The target is a TonB-dependent receptor from a Flavobacteriaceae bacterium.

Target sequence: MKISTKTRMIIATCLILTASISYSQQLITGNILDDSGKQIAFASVIEPETSFGTTTNKKGEFTLNIKKLPTKVTISSLNHIQKTIVVNSTENITVILQNRKKKKSSKE

Starting nanobody, numbered sequentially along the chain: DVQLVESGGGSVQAGGSLRLSCAASGRTFRINIMAWFRQAPGKEREFVVAINVRSGRTSYADSVKGRFTISVDNAKDTVYLQMNSLKPEDTAVYYCAAVVDRVGSGAYYRYWGLGTQVTVSS

Co-folded model of the target and the binder:
Amino acid sequence: MKISTKTRMIIATCLILTASISYSQQLITGNILDDSGKQIAFASVIEPETSFGTTTNKKGEFTLNIKKLPTKVTISSLNHIQKTIVVNSTENITVILQNRKKKKSSKE
Amino acid sequence: DVQLVESGGGSVQAGGSLRLSCAASGRTFRINIMAWFRQAPGKEREFVVAINVRSGRTSYADSVKGRFTISVDNAKDTVYLQMNSLKPEDTAVYYCAAVVDRVGSGAYYRYWGLGTQVTVSS
């Protein structure tokens, strides 16, 4: 069965639209917690590949624009161990940072 | 992959007490943190308390410290929130949340219950 000229034009138009969609930025959202489950405000959330980043708000929430998935995201905050994760989707994520141990407090 | 059911909400006069329960089902062995949040009419949802069910570490919002206590039963499938010395400002829908281990990424999913109403009248 031969494909009509109208069908070929429709298929081509759909391919152009999908190509346009592949250039759009994507948003990932999430929240950052410490090991007790408390929200971490003003944590740094950076995509190392692009050096673009954001910080968490007072509620520990962030929104980060990314170019493509999958990508790595590095989360850091004062007095917490830095963590790098792999983001595979735009689903809302939760990241838990471990507190730095206070092994050097003896010299206060 | 985890379901949460809150119970124990209701109406009480200021100064009174209530005990909320949150029963988890499904893949509960993957739960790392259980938490309570609340949302009053016209306000954003806010953090109340959390517990790391593996370590027992807890965190309380300043507004509830000394009045609220989170606890976990031995099976760690149910958490409780004992609310004492209740104030009209505690009036809200209380939501249970569970932070569940996500395979292969180093990140977690957070699941929410449907909430239970707490009303504190003056």

All structures and outcomes here are computed predictions, and none has been checked by experiment.

The first variant changed the nanobody at R57→K in CDR2 and Y109→N in CDR3. R57 had formed a salt bridge with target D35 and rested against S36, while Y109 had hydrogen-bonded to target E91. Predicted binding was stronger, and this became the running best. K57 kept the salt bridge, and N109 only grazed target N92. Binder R102 gained a hydrogen bond to the target's N92 backbone and contact with I93, which may have outweighed the lost bond.

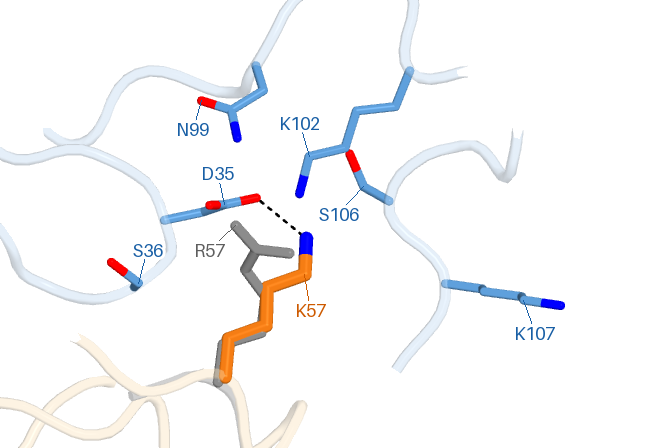
R57→K beside target D35 and S36, with the old side chain gray, the new one orange and target residues blue. These views use one predicted model apiece and draw its polar contacts as dashes; some don't hold up in repeat predictions, and the text doesn't count them.

Next came I33→P in CDR1 and R110→I in CDR3. I33 had packed against target G37 and I96, and R110 had hydrogen-bonded to target N31. The variant scored far below the running best, and no reliable complex was modelled. Proline could have distorted CDR1, and isoleucine cannot supply arginine's hydrogen bond.

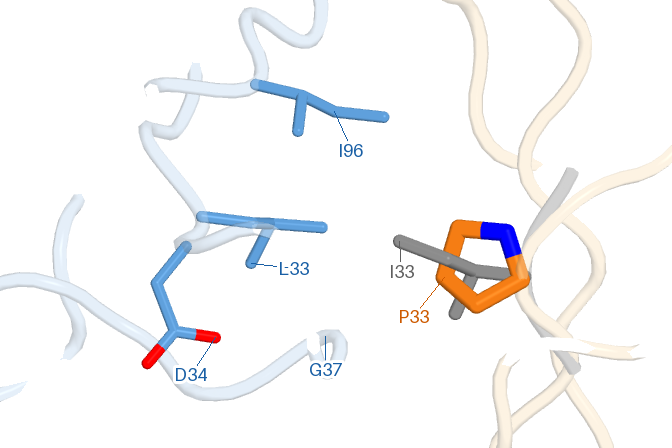
I33→P near target G37 and I96, overlaid on the earlier pose.

A50→R in CDR2 was paired with G106→A in CDR3. A50 had sat against target G37, and the G106 backbone had hydrogen-bonded to target K83. This was a much poorer predicted binder, with no dependable placement. Arginine may have been too large for a position so close to the target's backbone.

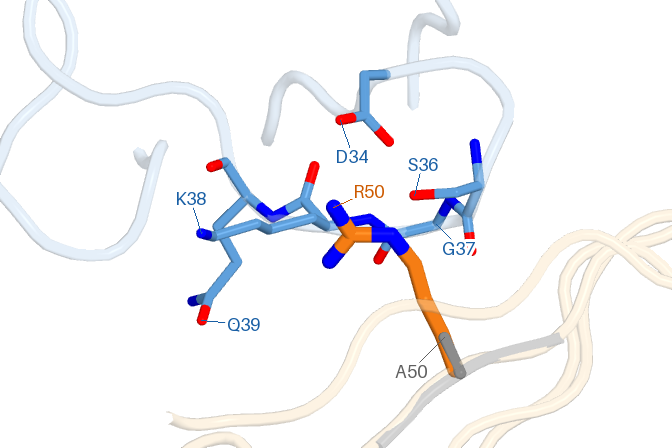
A50→R near target G37, K38 and Q39, overlaid on the earlier pose.

V103→P and A107→I both lay in CDR3. V103 had made no persistent target contact, and A107 had only brushed target I85 and T94. The pair was computed to be favorable and was carried forward in the new running best. I107 packed against target I85 and I93, plausibly covering a hydrophobic patch that alanine could hardly reach. P103 made no lasting contact but might have stiffened the loop. Binder F47 gained contact with target Q39, and binder R102 left target N92 and I93, now forming a salt bridge with E91.

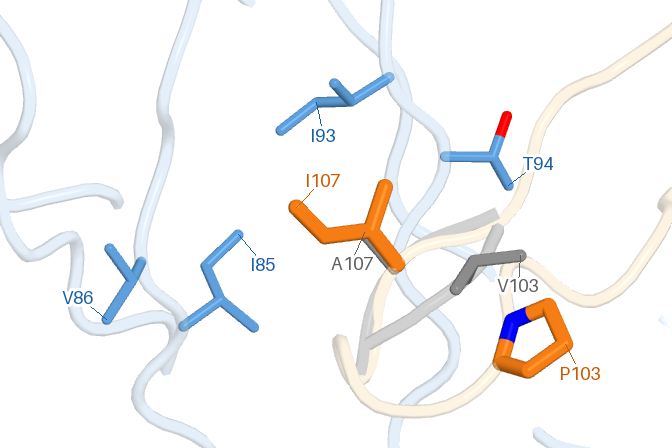
A107→I and V103→P, with target I85, I93 and T94.

Another variant combined I33→Q with G106→W. I33 had lain against target G37 and I96, while G106 now only skimmed target K83, I85 and V95. Predicted binding was weaker. Q33 kept the packing and added a hydrogen bond to the target's D34 backbone, but W106 gained little contact for its bulk. In the framework, binder R45 lost its backbone hydrogen bond to target K59, and F37 replaced F47 against target Q39. These shifts may have cost more than the new bond supplied.

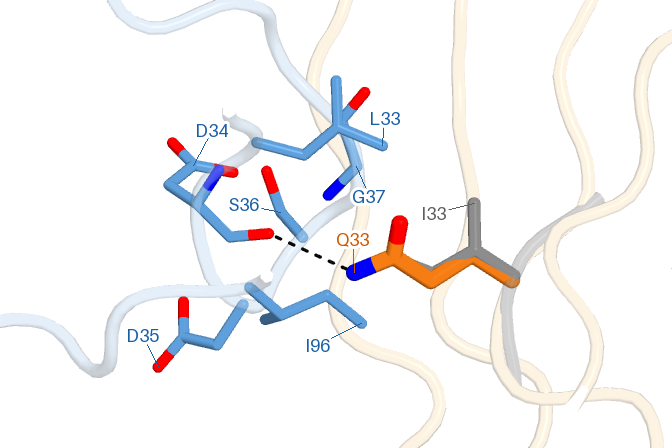
I33→Q with target D34, G37 and I96.

I51→N in CDR2 accompanied R110→L. I51 had made marginal contact with target S36, and R110 had packed against and hydrogen-bonded to target N31. The changes were expected to reduce affinity sharply. N51 remained marginal, L110 only grazed target N31 and T94, and the same framework shifts recurred. Losing the N31 bond probably mattered, though asparagine could also have disturbed the nanobody's core, where position 51 usually points.

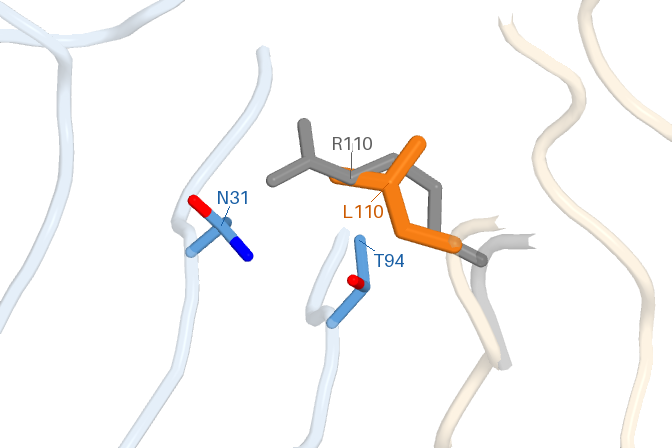
R110→L with target N31 and T94.

R102→E and Y108→K altered two CDR3 contacts. R102 had paired with target E91, while Y108 had made a backbone-to-backbone hydrogen bond with target T94 and packed against T94 and I96. The result scored far below the running best. K108 retained those contacts, but E102 had no stable partner, and binder F47 left target Q39. The charge reversal likely turned attraction to E91 into repulsion, and lysine may also have covered I96 less well than a ring.

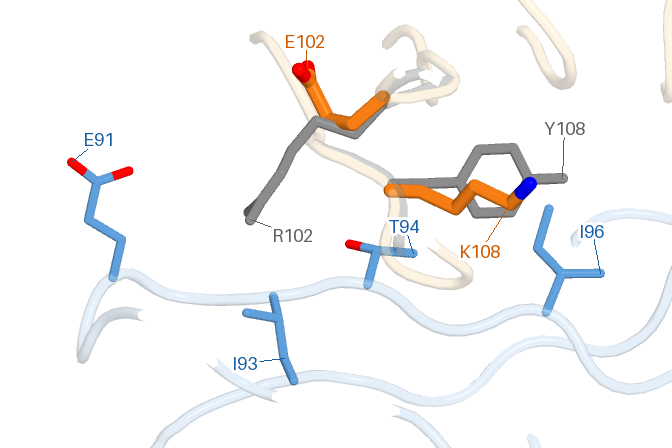
Y108→K and R102→E with target E91, T94 and I96.

I33→Y and Y108→S changed two residues that had both touched target I96, with I33 also meeting G37 and Y108 bonding to T94. This was a poorer predicted binder. Y33 kept its packing, extended to target D35 and S36, and hydrogen-bonded to the D35 backbone. S108 kept the T94 backbone bond, which needs no particular side chain, but lost I96. That uncovered hydrophobic surface, along with the loss of binder R45's bond to target K59, may explain the decline.

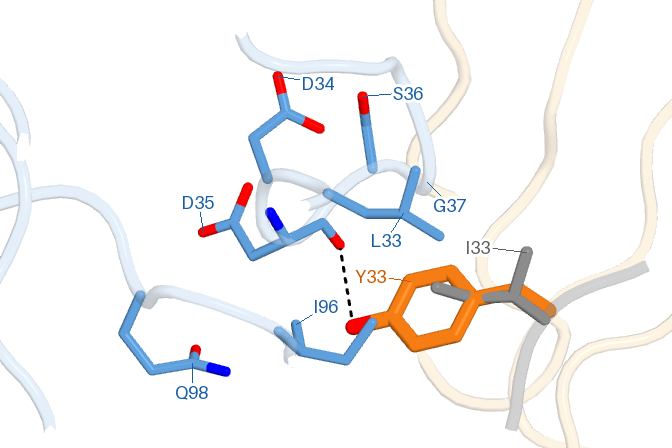
I33→Y with target D35, S36, G37 and I96.

In CDR2, A50→V was combined with K57→M. A50 had touched target G37, and K57 had held the salt bridge to target D35. The pair was computed to be highly unfavorable, and the model could not place the nanobody with confidence. Methionine approximates lysine's length but lacks its charge, and branched valine may have crowded G37.

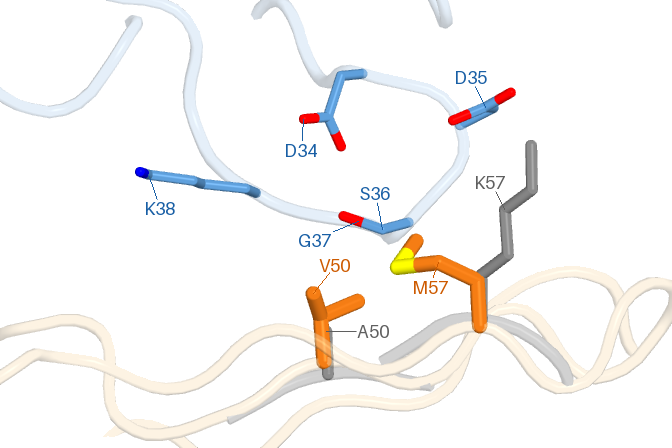
K57→M and A50→V near target D35, S36 and G37, overlaid on the earlier pose.

A50→S and R102→Y replaced the residues facing target G37 and E91, respectively. Predicted binding was weaker. S50 still fitted against G37 and added a hydrogen bond to the target's S36 backbone. Y102 found no consistent contact, and binder F47 lost target Q39. The missing salt bridge seemed a likelier cost than the small serine.

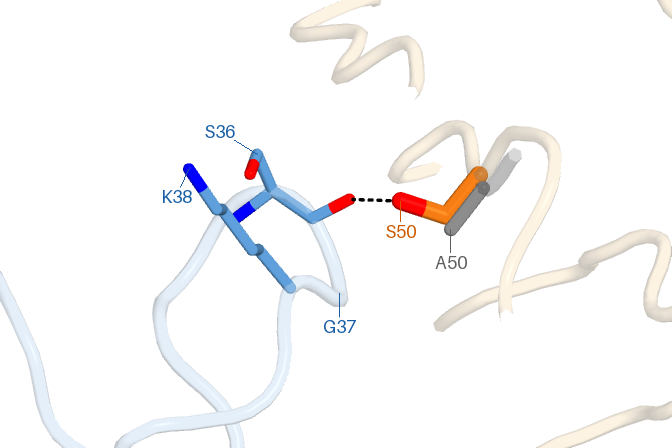
A50→S with target S36, G37 and K38.

The next variant carried N52→H in CDR2 and I107→L. N52 had hydrogen-bonded to the backbone of target D35, and I107 had covered target I85 and I93. It was a far poorer predicted binder. L107 kept both partners, whereas H52 lost the bond and only brushed target D35 and S36. Binder R102 regained its bond to target N92, but R45 lost its bond to target K59. Histidine probably could not reproduce asparagine's hydrogen-bond geometry.

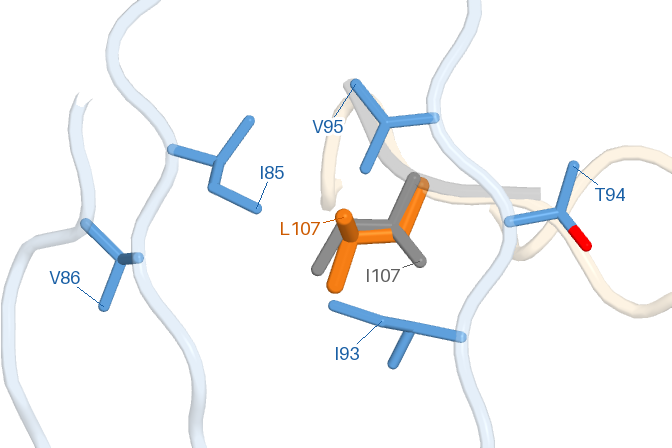
I107→L with target I85 and I93.

N52→H was also tested with Y108→F, changing the residues bonded to the backbones of target D35 and T94. The variant scored far below the running best and had no trustworthy pose. Phenylalanine preserves tyrosine's ring, so histidine was again a suspect, although neither change was tested alone.

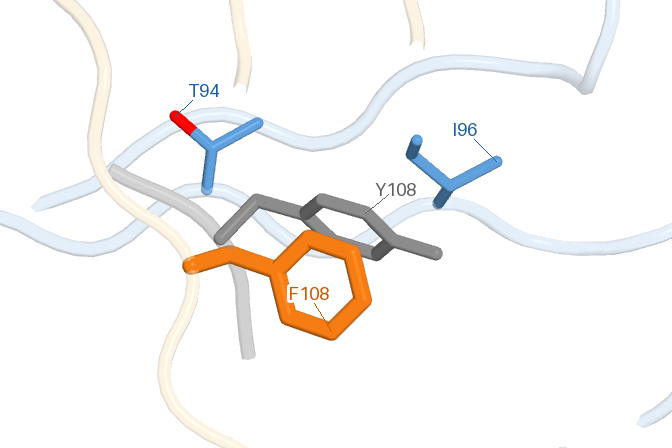
Y108→F near target T94 and I96, overlaid on the earlier pose.

A50→H and K57→A replaced the alanine against target G37 and the lysine paired with target D35. Together they were expected to reduce affinity greatly. The nanobody adopted a different pose, with H50 against target I46 and A57 against target S77 and L78. Added bulk and lost charge may have made the original site untenable.

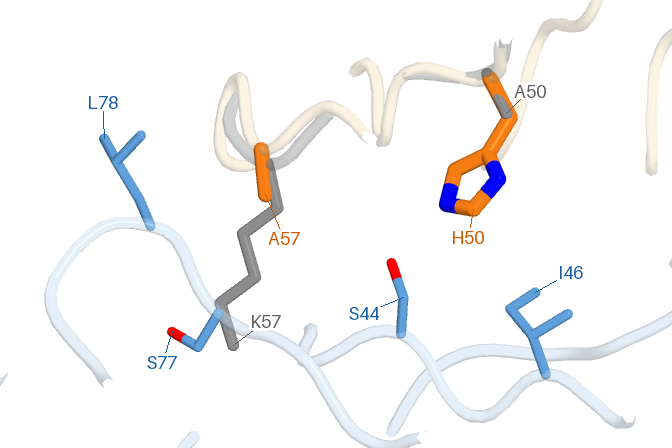
K57→A and A50→H with target I46, S77 and L78, with the earlier binder overlaid on this variant's pose.

A50→Q came with V99→I in CDR3. A50 had rested on target G37, and V99 on target T94. Predicted binding was much weaker, and no convincing complex emerged. Crowding at position 50 would fit the earlier variants, though the larger isoleucine could have contributed.

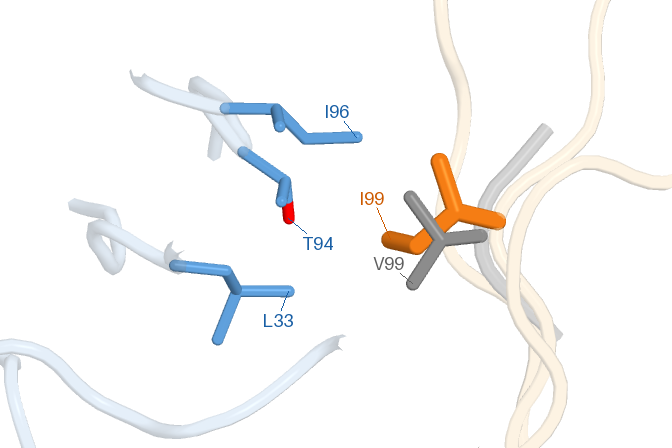
V99→I near target T94 and I96, overlaid on the earlier pose.

K57→D was combined with Y108→K. K57 had paired with target D35, and Y108 had covered target T94 and I96. The combination was computed to be strongly unfavorable, leaving the pose uncertain. Aspartate would likely repel D35, while lysine removed the aromatic surface beside I96.

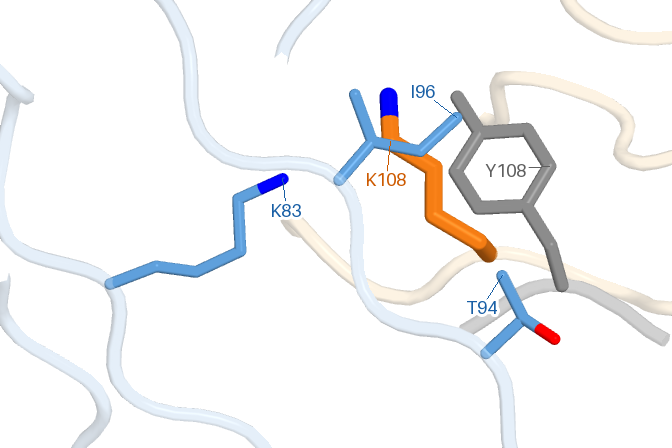
Y108→K with target K83, T94 and I96.

N52→L and I107→L changed the residue bonded to the target's D35 backbone and the one packed on target I85 and I93. This variant scored far below the running best, with no reliable binding arrangement. L107 had preserved its contacts earlier, so leucine's inability to form a side-chain hydrogen bond at 52 seemed the likelier cause.

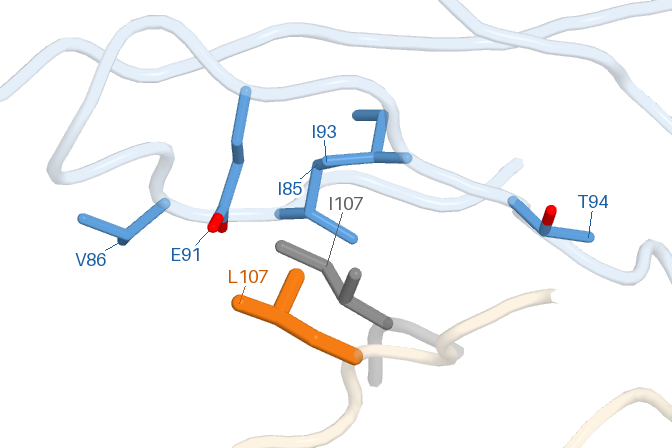
I107→L near target I85 and I93, overlaid on the earlier pose.

I33→L was paired with R102→P. I33 had packed against target G37 and I96, and R102 had formed the salt bridge with target E91. Predicted binding was weaker. Binder L33 kept isoleucine's contacts, but P102 had no lasting partner, and binder F47 lost contact with target K38. The absent salt bridge was again a plausible cause.

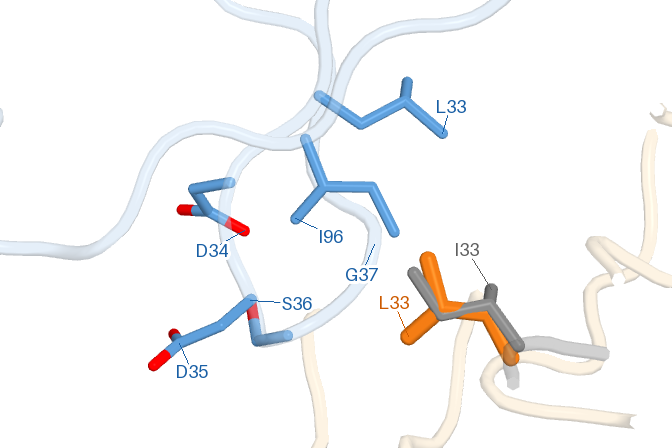
Binder I33→L with target G37 and I96.

The best design overall carried R57→K, V103→P, A107→I and Y109→N. It was a better predicted binder than the starting nanobody, and its interface was modelled with confidence.

Final sequence: DVQLVESGGGSVQAGGSLRLSCAASGRTFRINIMAWFRQAPGKEREFVVAINVRSGKTSYADSVKGRFTISVDNAKDTVYLQMNSLKPEDTAVYYCAAVVDRPGSGIYNRYWGLGTQVTVSS

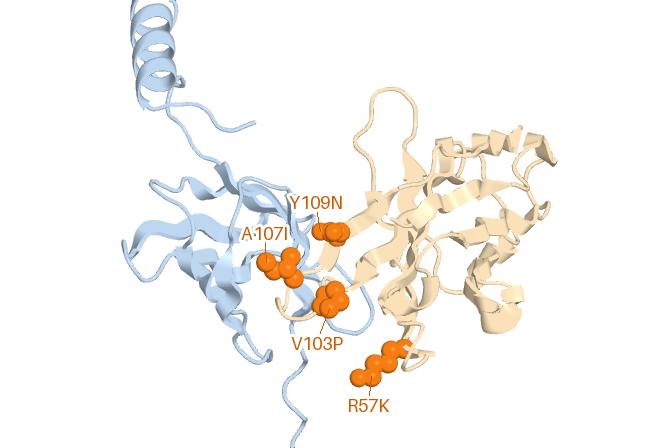
The final complex, with the target pale blue, the binder pale orange and side chains that differ from the start as orange spheres.

The predictions favor a binder that grips both the target's D34–Q39 loop and its neighboring strands, though every change was paired, so individual preferences remain inferences. At the loop, they favor a positive side chain at binder 57 for target D35, asparagine at 52 for the D35 backbone, and a small residue, preferably alanine, at 50 against target G37. On the strands, they favor hydrophobic isoleucines at binder 33 and 107, for target I96 and the I85/I93 patch respectively. They also favor valine at 99 against target T94, and tyrosine at 108, whose backbone pairs with T94 while its ring covers I96.

Around the edges, the favored design has arginines at binder 102 and 110 for target E91 and N31, with framework E44 and R45 holding target K59 and F47 lying on target K38 and Q39. The predictions argue against bulk at 50, neutral or acidic residues at 57 and 102, nonpolar replacements at 52 and 110, and adding a hydrogen bond at the expense of existing contacts.